# Fitting a helical minibinder to an acidic patch of loops

How can a helix hold on to a surface made mostly of loops and rich in carboxylates? Acidic side chains are well hydrated, so a binder that covers them must replace the water with suitable charges or hydrogen bonds, while also fitting the nonpolar groups nearby. A site on the DUF866-domain-containing protein from Debaryomycetaceae posed this problem to a 75-residue minibinder.

Target sequence: MLTYILQASAVLKNVTGLQPVDTMAYPFDYKFIVKCTGCKTEHNNPVEMNRFDKFEITGFRREANFLFKCRECRRERYATLTRLPNKIDQDGCQTPILKISTHGIELLEFIPDDQFECQSSLSQRVIQEIGLEEGEWYDFDEEGNGDVGIHDVKWEIVLSR

Starting binder: NKFAKKLVKEGEKIAKKALEILKKEIKDEIDYNEASNLKKELKRSAFILYIAGTPAAKKAREKILSLIRKVRSYL

A model of the two together, with the target as the first chain:
Amino acid sequence: MLTYILQASAVLKNVTGLQPVDTMAYPFDYKFIVKCTGCKTEHNNPVEMNRFDKFEITGFRREANFLFKCRECRRERYATLTRLPNKIDQDGCQTPILKISTHGIELLEFIPDDQFECQSSLSQRVIQEIGLEEGEWYDFDEEGNGDVGIHDVKWEIVLSR
Amino acid sequence: NKFAKKLVKEGEKIAKKALEILKKEIKDEIDYNEASNLKKELKRSAFILYIAGTPAAKKAREKILSLIRKVRSYL
Repeated sequence: MLTYILQASAVLKNVTGLQPVDTMAYPFDYKFIVKCTGCKTEHNNPVEMNRFDKFEITGFRREANFLFKCRECRRERYATLTRLPNKIDQDGCQTPILKISTHGIELLEFIPDDQFECQSSLSQRVIQEIGLEEGEWYDFDEEGNGDVGIHDVKWEIVLSR
Repeated sequence: NKFAKKLVKEGEKIAKKALEILKKEIKDEIDYNEASNLKKELKRSAFILYIAGTPAAKKAREKILSLIRKVRSYL
């Protein structure tokens, strides 16, 4: 069983509280490139995990948020996700976002291909439907009469002890 | 209420579309991007139905959530 921390840093212009939109009504799809630790085969396509899916682990009375069967070795692999209570509020600081406990899965890369949100410091409006696939986002806050933005987004997957 | 009924009908259309795609036995033939896009459509519909909040919308949303899980098994 391995435990990973997904963490991120960004540079913020007139926004605070950057985080995934990750609620029961709109679960965030955490997309990863993964590798089976048993046979060392990298999965051809990214996998998607969310915090609210529940799958029964075969032969056990435990649940996981994600299950897949390795194509090569045919062994069942699973992961459990825990949202950490942090938002990205400070420029350049790596902020822990998600804890991922895995069985038989090595996480290689995170792909930010879902919706993010933040709050404008100019108007206090919550801004949603933010895409960060290119590591940046810019807009004009009409209510606050000024520019808002996010750039230099950097994601890291760190193995935790 | 009339607006909510329209949203339920839209959600049912998307769910029917998803079922037709899944019934084509596309485990080996579904393109990753097609499956990913279908999931995004289902996810957006599920959220809209959540906002609508009527008993009919809640029932339709549960069906869409089930389809999201099925599509994810192919991703």

The site combined the target's acidic D29, E48, D53, D113, D114 and E129 with a less polar stretch, A25, Y26 and P27. The binder faced it with helices 2 and 3. All structures and binding outcomes here came from computation, with no experiment behind them. Each design added swaps to the best binder so far, called the incumbent, and was compared with it.

## 1. Y32D+F47V

On binder helix 2, Y32 lay against target N45 and P46, and F47 against target A25 and Y26. Exchanging them for aspartate and valine was predicted to weaken binding, so the starting design remained the incumbent. The variant could not be placed reliably on the target. Lost aromatic surface or added negative charge near an acidic site could have been responsible.

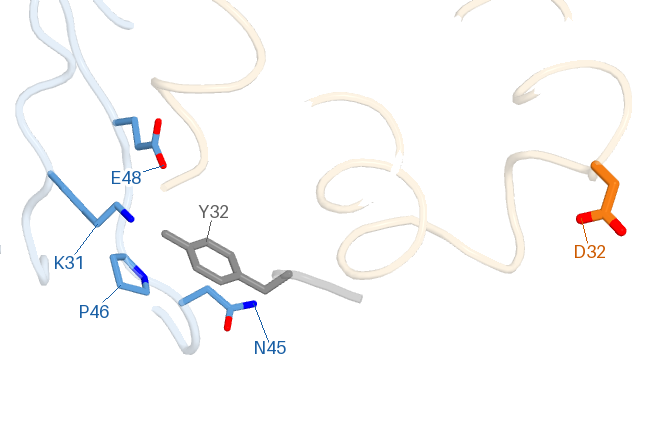
Y32D overlaid on the earlier pose, with the old side chain gray, the new one orange, and target K31, N45, P46 and E48 blue. Only one of the repeated predictions is pictured each time, with dashes for its possible hydrogen bonds; the text follows the consensus of the predictions, so the two can differ.

## 2. R44Q+R61L

Binder R44, on helix 2, formed a salt bridge with target E129, while R61, on helix 3, grazed target M24 and A25. With both arginines replaced, the design was predicted to bind far more tightly and became the incumbent.

Q44 had no lasting partner, and L61 only brushed target A25. Elsewhere, binder F47 gained contact with target Q115, Q128 and E129, while binder Y32 left target P46. Removing the long charged side chains may have let the phenyl ring settle in, though neither swap could be credited alone.

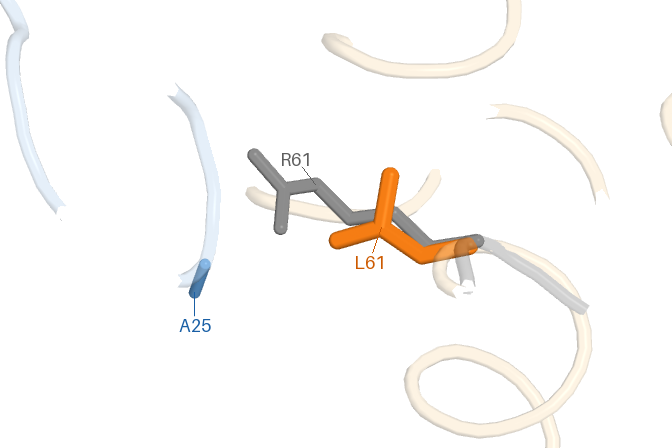
R61L beside target A25, with the old binder overlaid on the new pose.

## 3. Y32E+R72N

Binder Y32 touched target N45, and R72, on helix 3, paired with target D29, E48 and D53. By the model, the glutamate and asparagine version was far less likely to bind. No trustworthy arrangement emerged. The swaps removed a positive charge from an acidic cluster and added a negative one, which plausibly spoiled the electrostatic match.

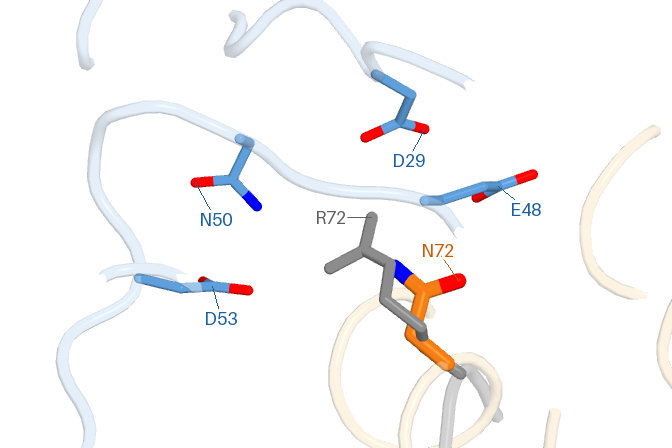
R72N overlaid on the earlier pose, near target D29, E48, N50 and D53.

## 4. Y32K+A46L

Both swaps fell on helix 2, where Y32 met target N45 and A46 sat against target Y26. Together they were predicted to weaken binding greatly, and the binder's position became uncertain. Alanine lets a helix approach a ring closely, so leucine may have crowded target Y26, although losing the binder's tyrosine could also have mattered.

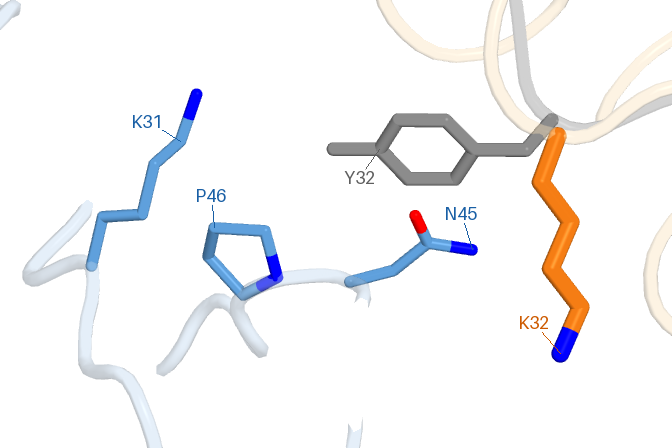
Y32K with target K31, N45 and P46.

## 5. Y32F+K43F

Binder Y32 rested on target N45. K43, on helix 2, lay along target Y26, hydrogen-bonded to the backbone of target P27 and formed salt bridges with target D29 and D114. With phenylalanine at both positions, the design was predicted to bind far more weakly. Its contacts could not be assigned. A phenyl ring offers neither lysine's charge nor its hydrogen bonds, making K43F the likelier cause.

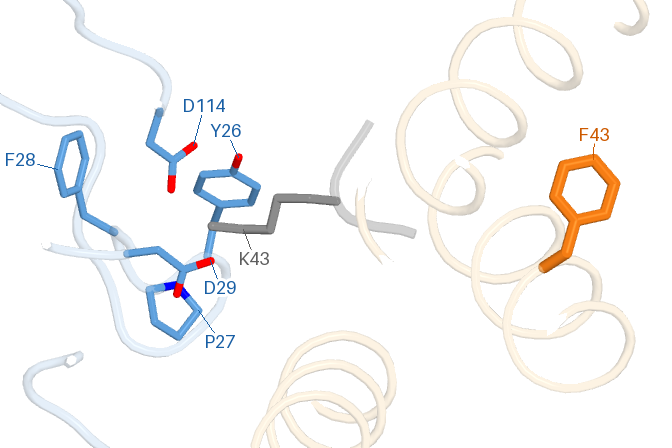
K43F superposed on the earlier pose, among target Y26, P27, F28, D29 and D114.

## 6. Y50V+R69F

Y50, on helix 2, covered target V21, A25 and Y26, and R69, on helix 3, paired with target D53. The model rated this design much less likely to bind and gave it no dependable placement. Valine was probably too short to span the nonpolar patch, and it suits helices poorly, but its effect could not be separated from the loss of arginine's charge.

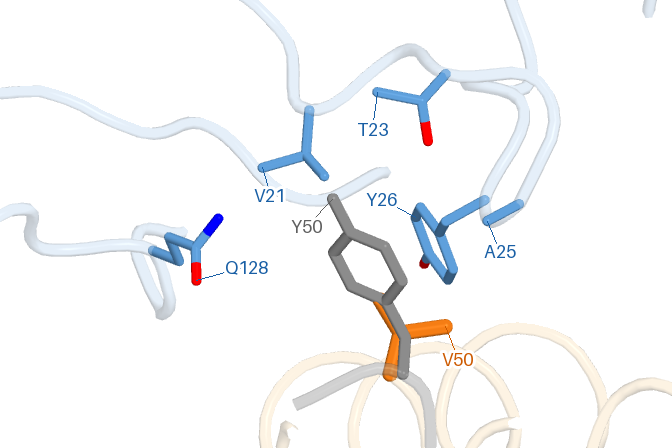
Y50V on the earlier pose, with target V21, T23, A25, Y26 and Q128.

## 7. A46Y+R72V

Tyrosine replaced the binder's small A46, next to target Y26, and valine replaced R72, the partner of target D29, E48 and D53. Binding was predicted to weaken sharply. With no clear docking geometry, the reasons were conjectural: tyrosine may not have fitted in alanine's space, and valine had no charge to offer the carboxylates.

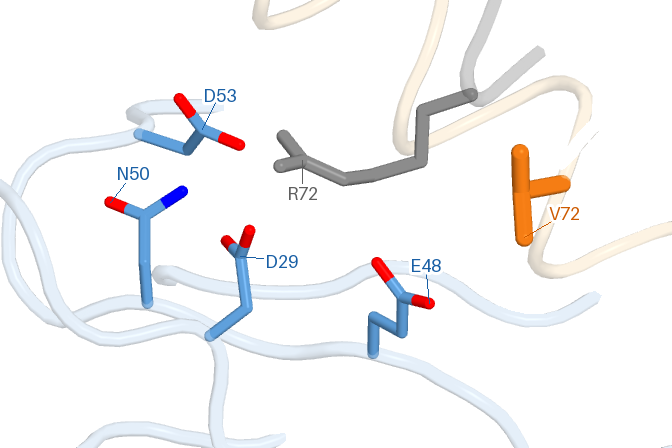
R72V with target D29, E48, N50 and D53.

## 8. Y32W+F47I

Binder Y32 contacted target N45, while F47 nestled among target Y26, Q115, Q128 and E129. The design with tryptophan and isoleucine was predicted to bind much more weakly, and its orientation was unresolved. Isoleucine kept position 47 hydrophobic but perhaps could not mimic a flat ring. The bulkier indole at position 32 was another possible cause.

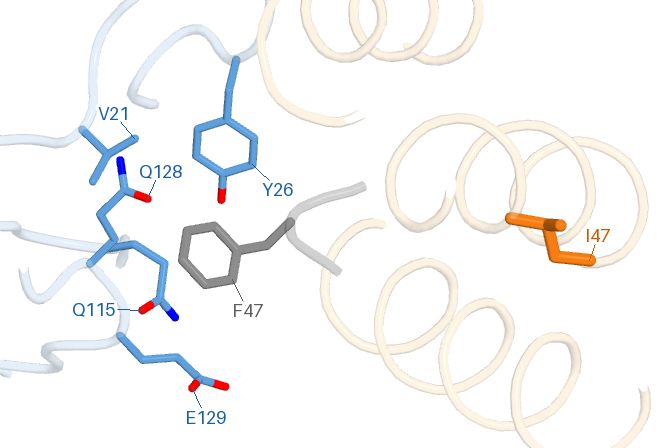
F47I overlaid on the earlier pose, among target V21, Y26, Q115, Q128 and E129.

## 9. Y32I+F47M+R69V

These swaps removed the binder's Y32 from target N45, its F47 from the surface around target Y26 and Q115, and its R69 from target D53. The result was far less likely to bind, by the model, and yielded no credible complex. Trading two rings and a charge for aliphatic groups may have sacrificed both shape fit and electrostatic attraction.

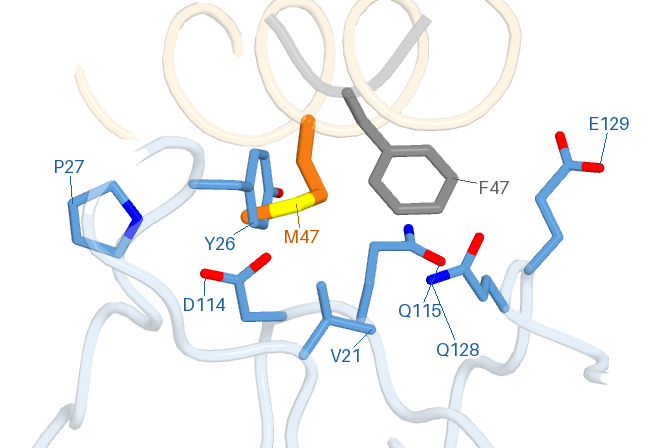
F47M on the earlier pose, with target V21, Y26, P27, D114, Q115, Q128 and E129.

## 10. L65Q+L75M

L65, on helix 3, leaned on target P27, whereas L75, at the binder's C-terminus, had no consistent partner. The pair of swaps was predicted to strengthen binding and was carried forward in the new incumbent.

Q65 hydrogen-bonded to the backbone of target A25, and M75 grazed target E48. Binder K43 and L61 gained packing against target D29 and A25, respectively, while binder R69 lost its salt bridge with target D53. Loops often leave backbone groups free for an amide to pair with, so glutamine was the more plausible contributor, though it was not tested alone.

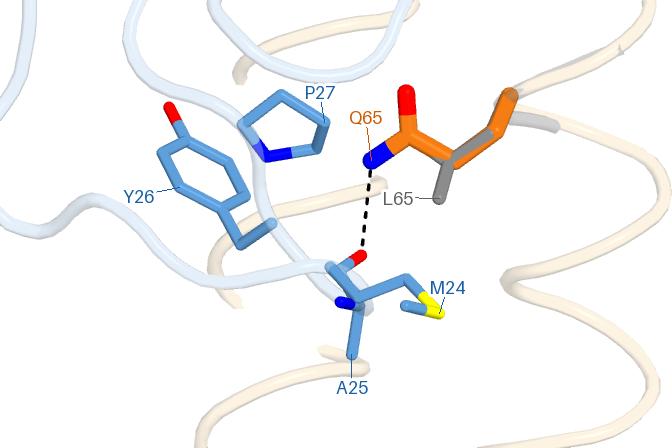
L65Q beside target M24, A25, Y26 and P27.

## 11. K39Y+Q65W

K39, on helix 2, formed salt bridges with target D29 and E48, and binder Q65 bonded to the backbone of target A25. With aromatics at both positions, the design was predicted to bind far more weakly.

Y39 touched and hydrogen-bonded to target D29. W65 kept the backbone bond and lay against target Y26 and P27. However, the salt bridges from position 39 were gone, binder K43 lost its hold on target D29, and binder L61 lost its packing with target A25. The added ring contacts apparently could not repay those losses.

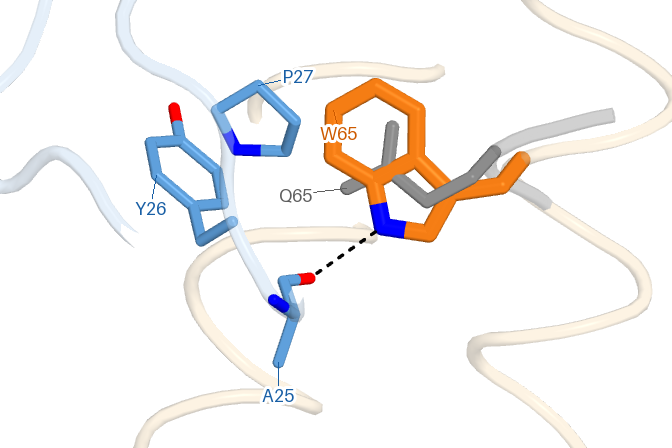
Q65W beside target A25, Y26 and P27.

## 12. K43R+Q65L

Binder K43 engaged target Y26, P27, D29 and D114, while Q65 held the backbone of target A25. Introducing arginine and restoring leucine was predicted to weaken binding greatly.

R43 preserved most of lysine's contacts but not the salt bridge with target D29. L65 returned to target P27 without a hydrogen bond. Binder L61 slipped from target A25, although binder K39 gained packing with target E48. The missing polar interactions probably mattered, and keeping the charge had not kept all its pairings.

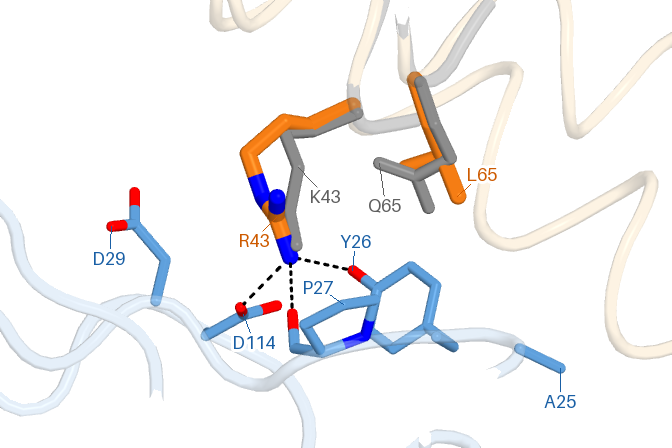
K43R+Q65L with target A25, Y26, P27, D29 and D114.

## 13. F47V+L61E

In the incumbent, F47 touched target V21, Y26, Q115, Q128 and E129, and L61 rested on target A25. By the model, these swaps made binding far less likely, leaving no reliable view of the new contacts. Valine presumably filled less of the ring's space, while glutamate brought a negative charge to a nonpolar contact on an acidic site.

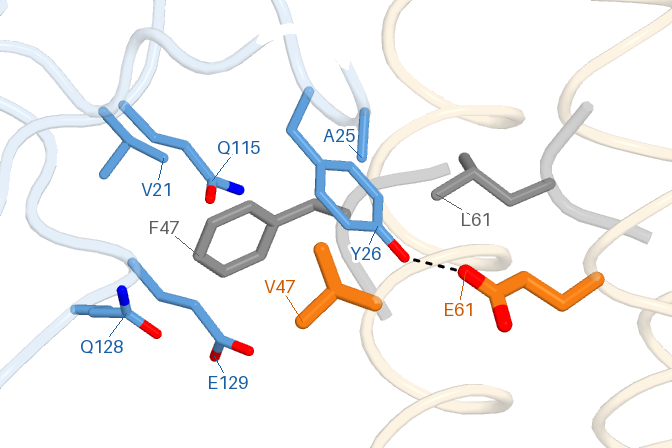
F47V+L61E with target V21, A25, Y26, Q115, Q128 and E129.

## 14. K39G+L61F

Binder K39 bridged target D29 and E48, and L61 met target A25. The glycine and phenylalanine variant was predicted to bind much more weakly, and where it sat was unclear. Glycine removed the charged side chain and may also have loosened helix 2. The larger ring at position 61 could have added crowding.

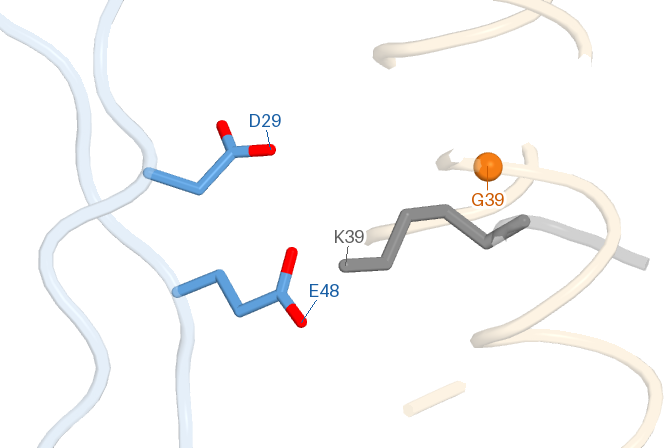
K39G with target D29 and E48.

## 15. K39N+F47N

Asparagine replaced both binder K39, the partner of target D29 and E48, and binder F47, whose neighbors included target V21, Y26 and Q115. This design was far less likely to bind, according to the model, which found no convincing fit. Short, neutral and polar, asparagine probably reproduced neither lysine's ion pairs nor phenylalanine's broad packing.

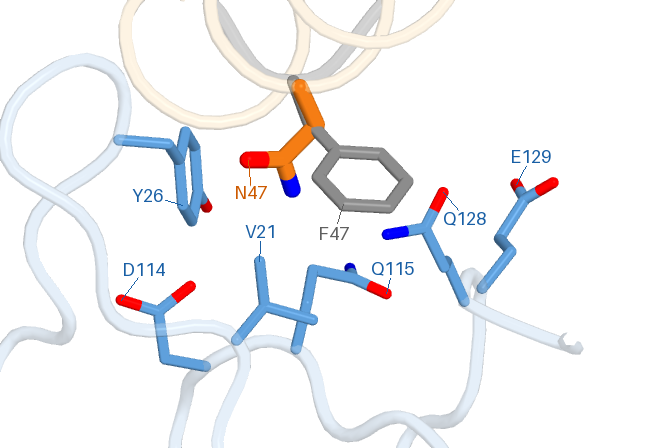
F47N superposed on the earlier pose, with target V21, Y26, D114, Q115, Q128 and E129.

## 16. I30T+N33K+M75L

I30 and N33, early in helix 2, made no persistent target contact, and the binder's terminal M75 only brushed target E48. The design was predicted to bind more tightly and took over as the incumbent.

T30 still had no partner, while K33 and L75 skimmed target N45 and R71, respectively. Binder E29 gained a hydrogen bond to target N45, binder Y32 moved from target N45 to R71, and binder K40 regained the salt bridge with target D113 seen at the start. Binder F47 lost contact with target V21 and Q128. The swapped residues' own contacts did not explain the result, but a small repositioning or the extra positive charge might have.

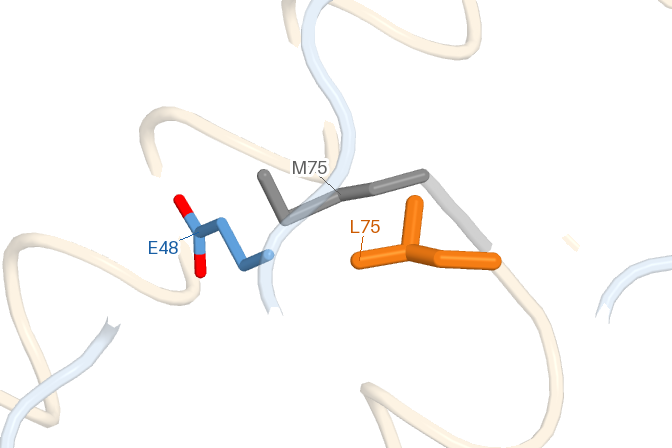
M75L near target E48.

## 17. K43Y+Q65L

Binder K43 still linked target Y26, P27, D29 and D114, and Q65 still bonded to the backbone of target A25. Tyrosine and leucine in their places were predicted to weaken binding severely. No well-defined complex resulted. As in design 12, disturbing the polar links on both helices was a likely cause, and this time the charge was removed too.

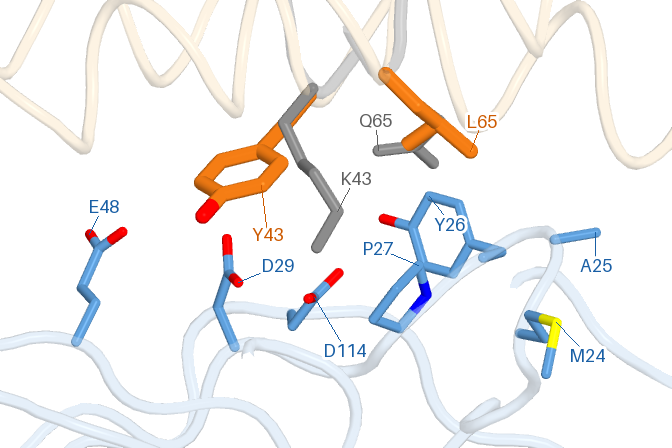
K43Y+Q65L on the earlier pose, with target M24, A25, Y26, P27, D29, E48 and D114.

## 18. E29S+K33L+K39R

On helix 2, binder E29 touched target N44, hydrogen-bonded to target N45 and paired with target R71. Binder K33 grazed target N45, and K39 bridged target D29 and E48. The new design was predicted to bind more weakly.

S29 and L33 found no regular partners. R39 paired with and lay against target E48 but lost target D29, and binder Y32 left target R71. Serine was probably too short to maintain glutamate's network, and arginine again seemed an imperfect substitute for lysine.

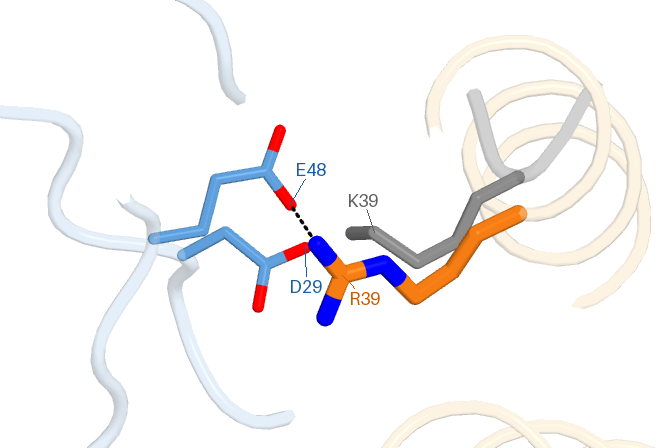
K39R with target D29 and E48.

## 19. S36D+L61F+R72K

S36, on helix 2, lay just within reach of target E48. On helix 3, L61 touched target A25, and R72 paired with target D29 and D53. The model judged this combination far less likely to bind and could not settle on its position. Aspartate may have repelled target E48, phenylalanine may have been too bulky, and lysine may have spanned the acids less well than arginine.

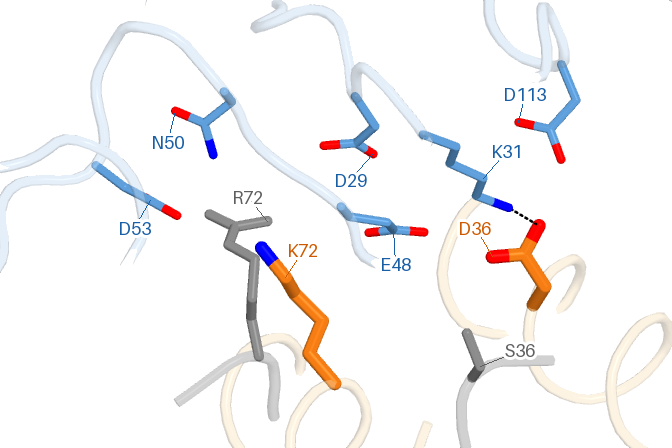
S36D+R72K with target D29, K31, E48, N50, D53 and D113.

## What the predictions favored

Design 16 was the best overall and was predicted to bind far more tightly than the start. It carried I30T+N33K+R44Q+R61L+L65Q, with position 75 back at leucine.

Final binder: NKFAKKLVKEGEKIAKKALEILKKEIKDETDYKEASNLKKELKQSAFILYIAGTPAAKKALEKIQSLIRKVRSYL

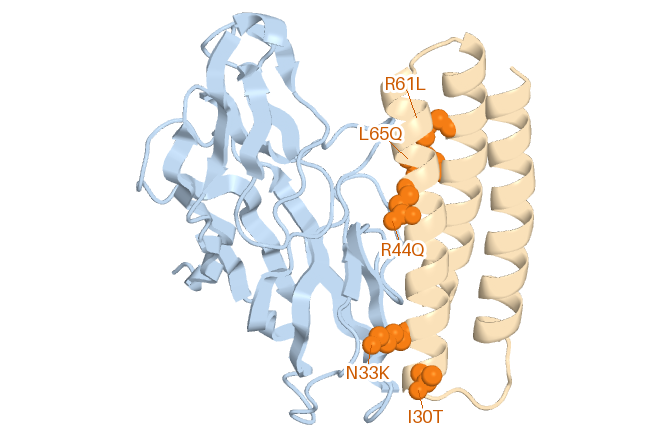
The final complex, with the target pale blue, the binder pale orange and side chains that differ from the start as orange spheres.

Because swaps always came in groups, the preferences of individual positions remained inferences. The predictions favored well-placed positive charges on the binder: K39 for target D29 and E48, K40 for target D113, K43 for target D29 and D114, and R72 for target D29 and D53. Lysine appeared to suit positions 39 and 43, since arginine at either lost the bridge to target D29. Some salt bridges were dispensable, as those from binder R44 and R69 vanished in improved designs.

Around target A25 and Y26, the favored binder offered a small A46, aromatic F47 and Y50, an aliphatic L61, and Q65 to hydrogen-bond with the loop backbone, while its I51 touched target Q128. At the other end of helix 2, binder E29 engaged target N44, N45 and R71, and binder Y32 also lay against that arginine.

The predictions disfavored designs that added acidic side chains facing this site, enlarged binder A46 or L61, replaced the rings of binder Y32, F47 or Y50, or removed the positive charge from binder K39, K43 or R72.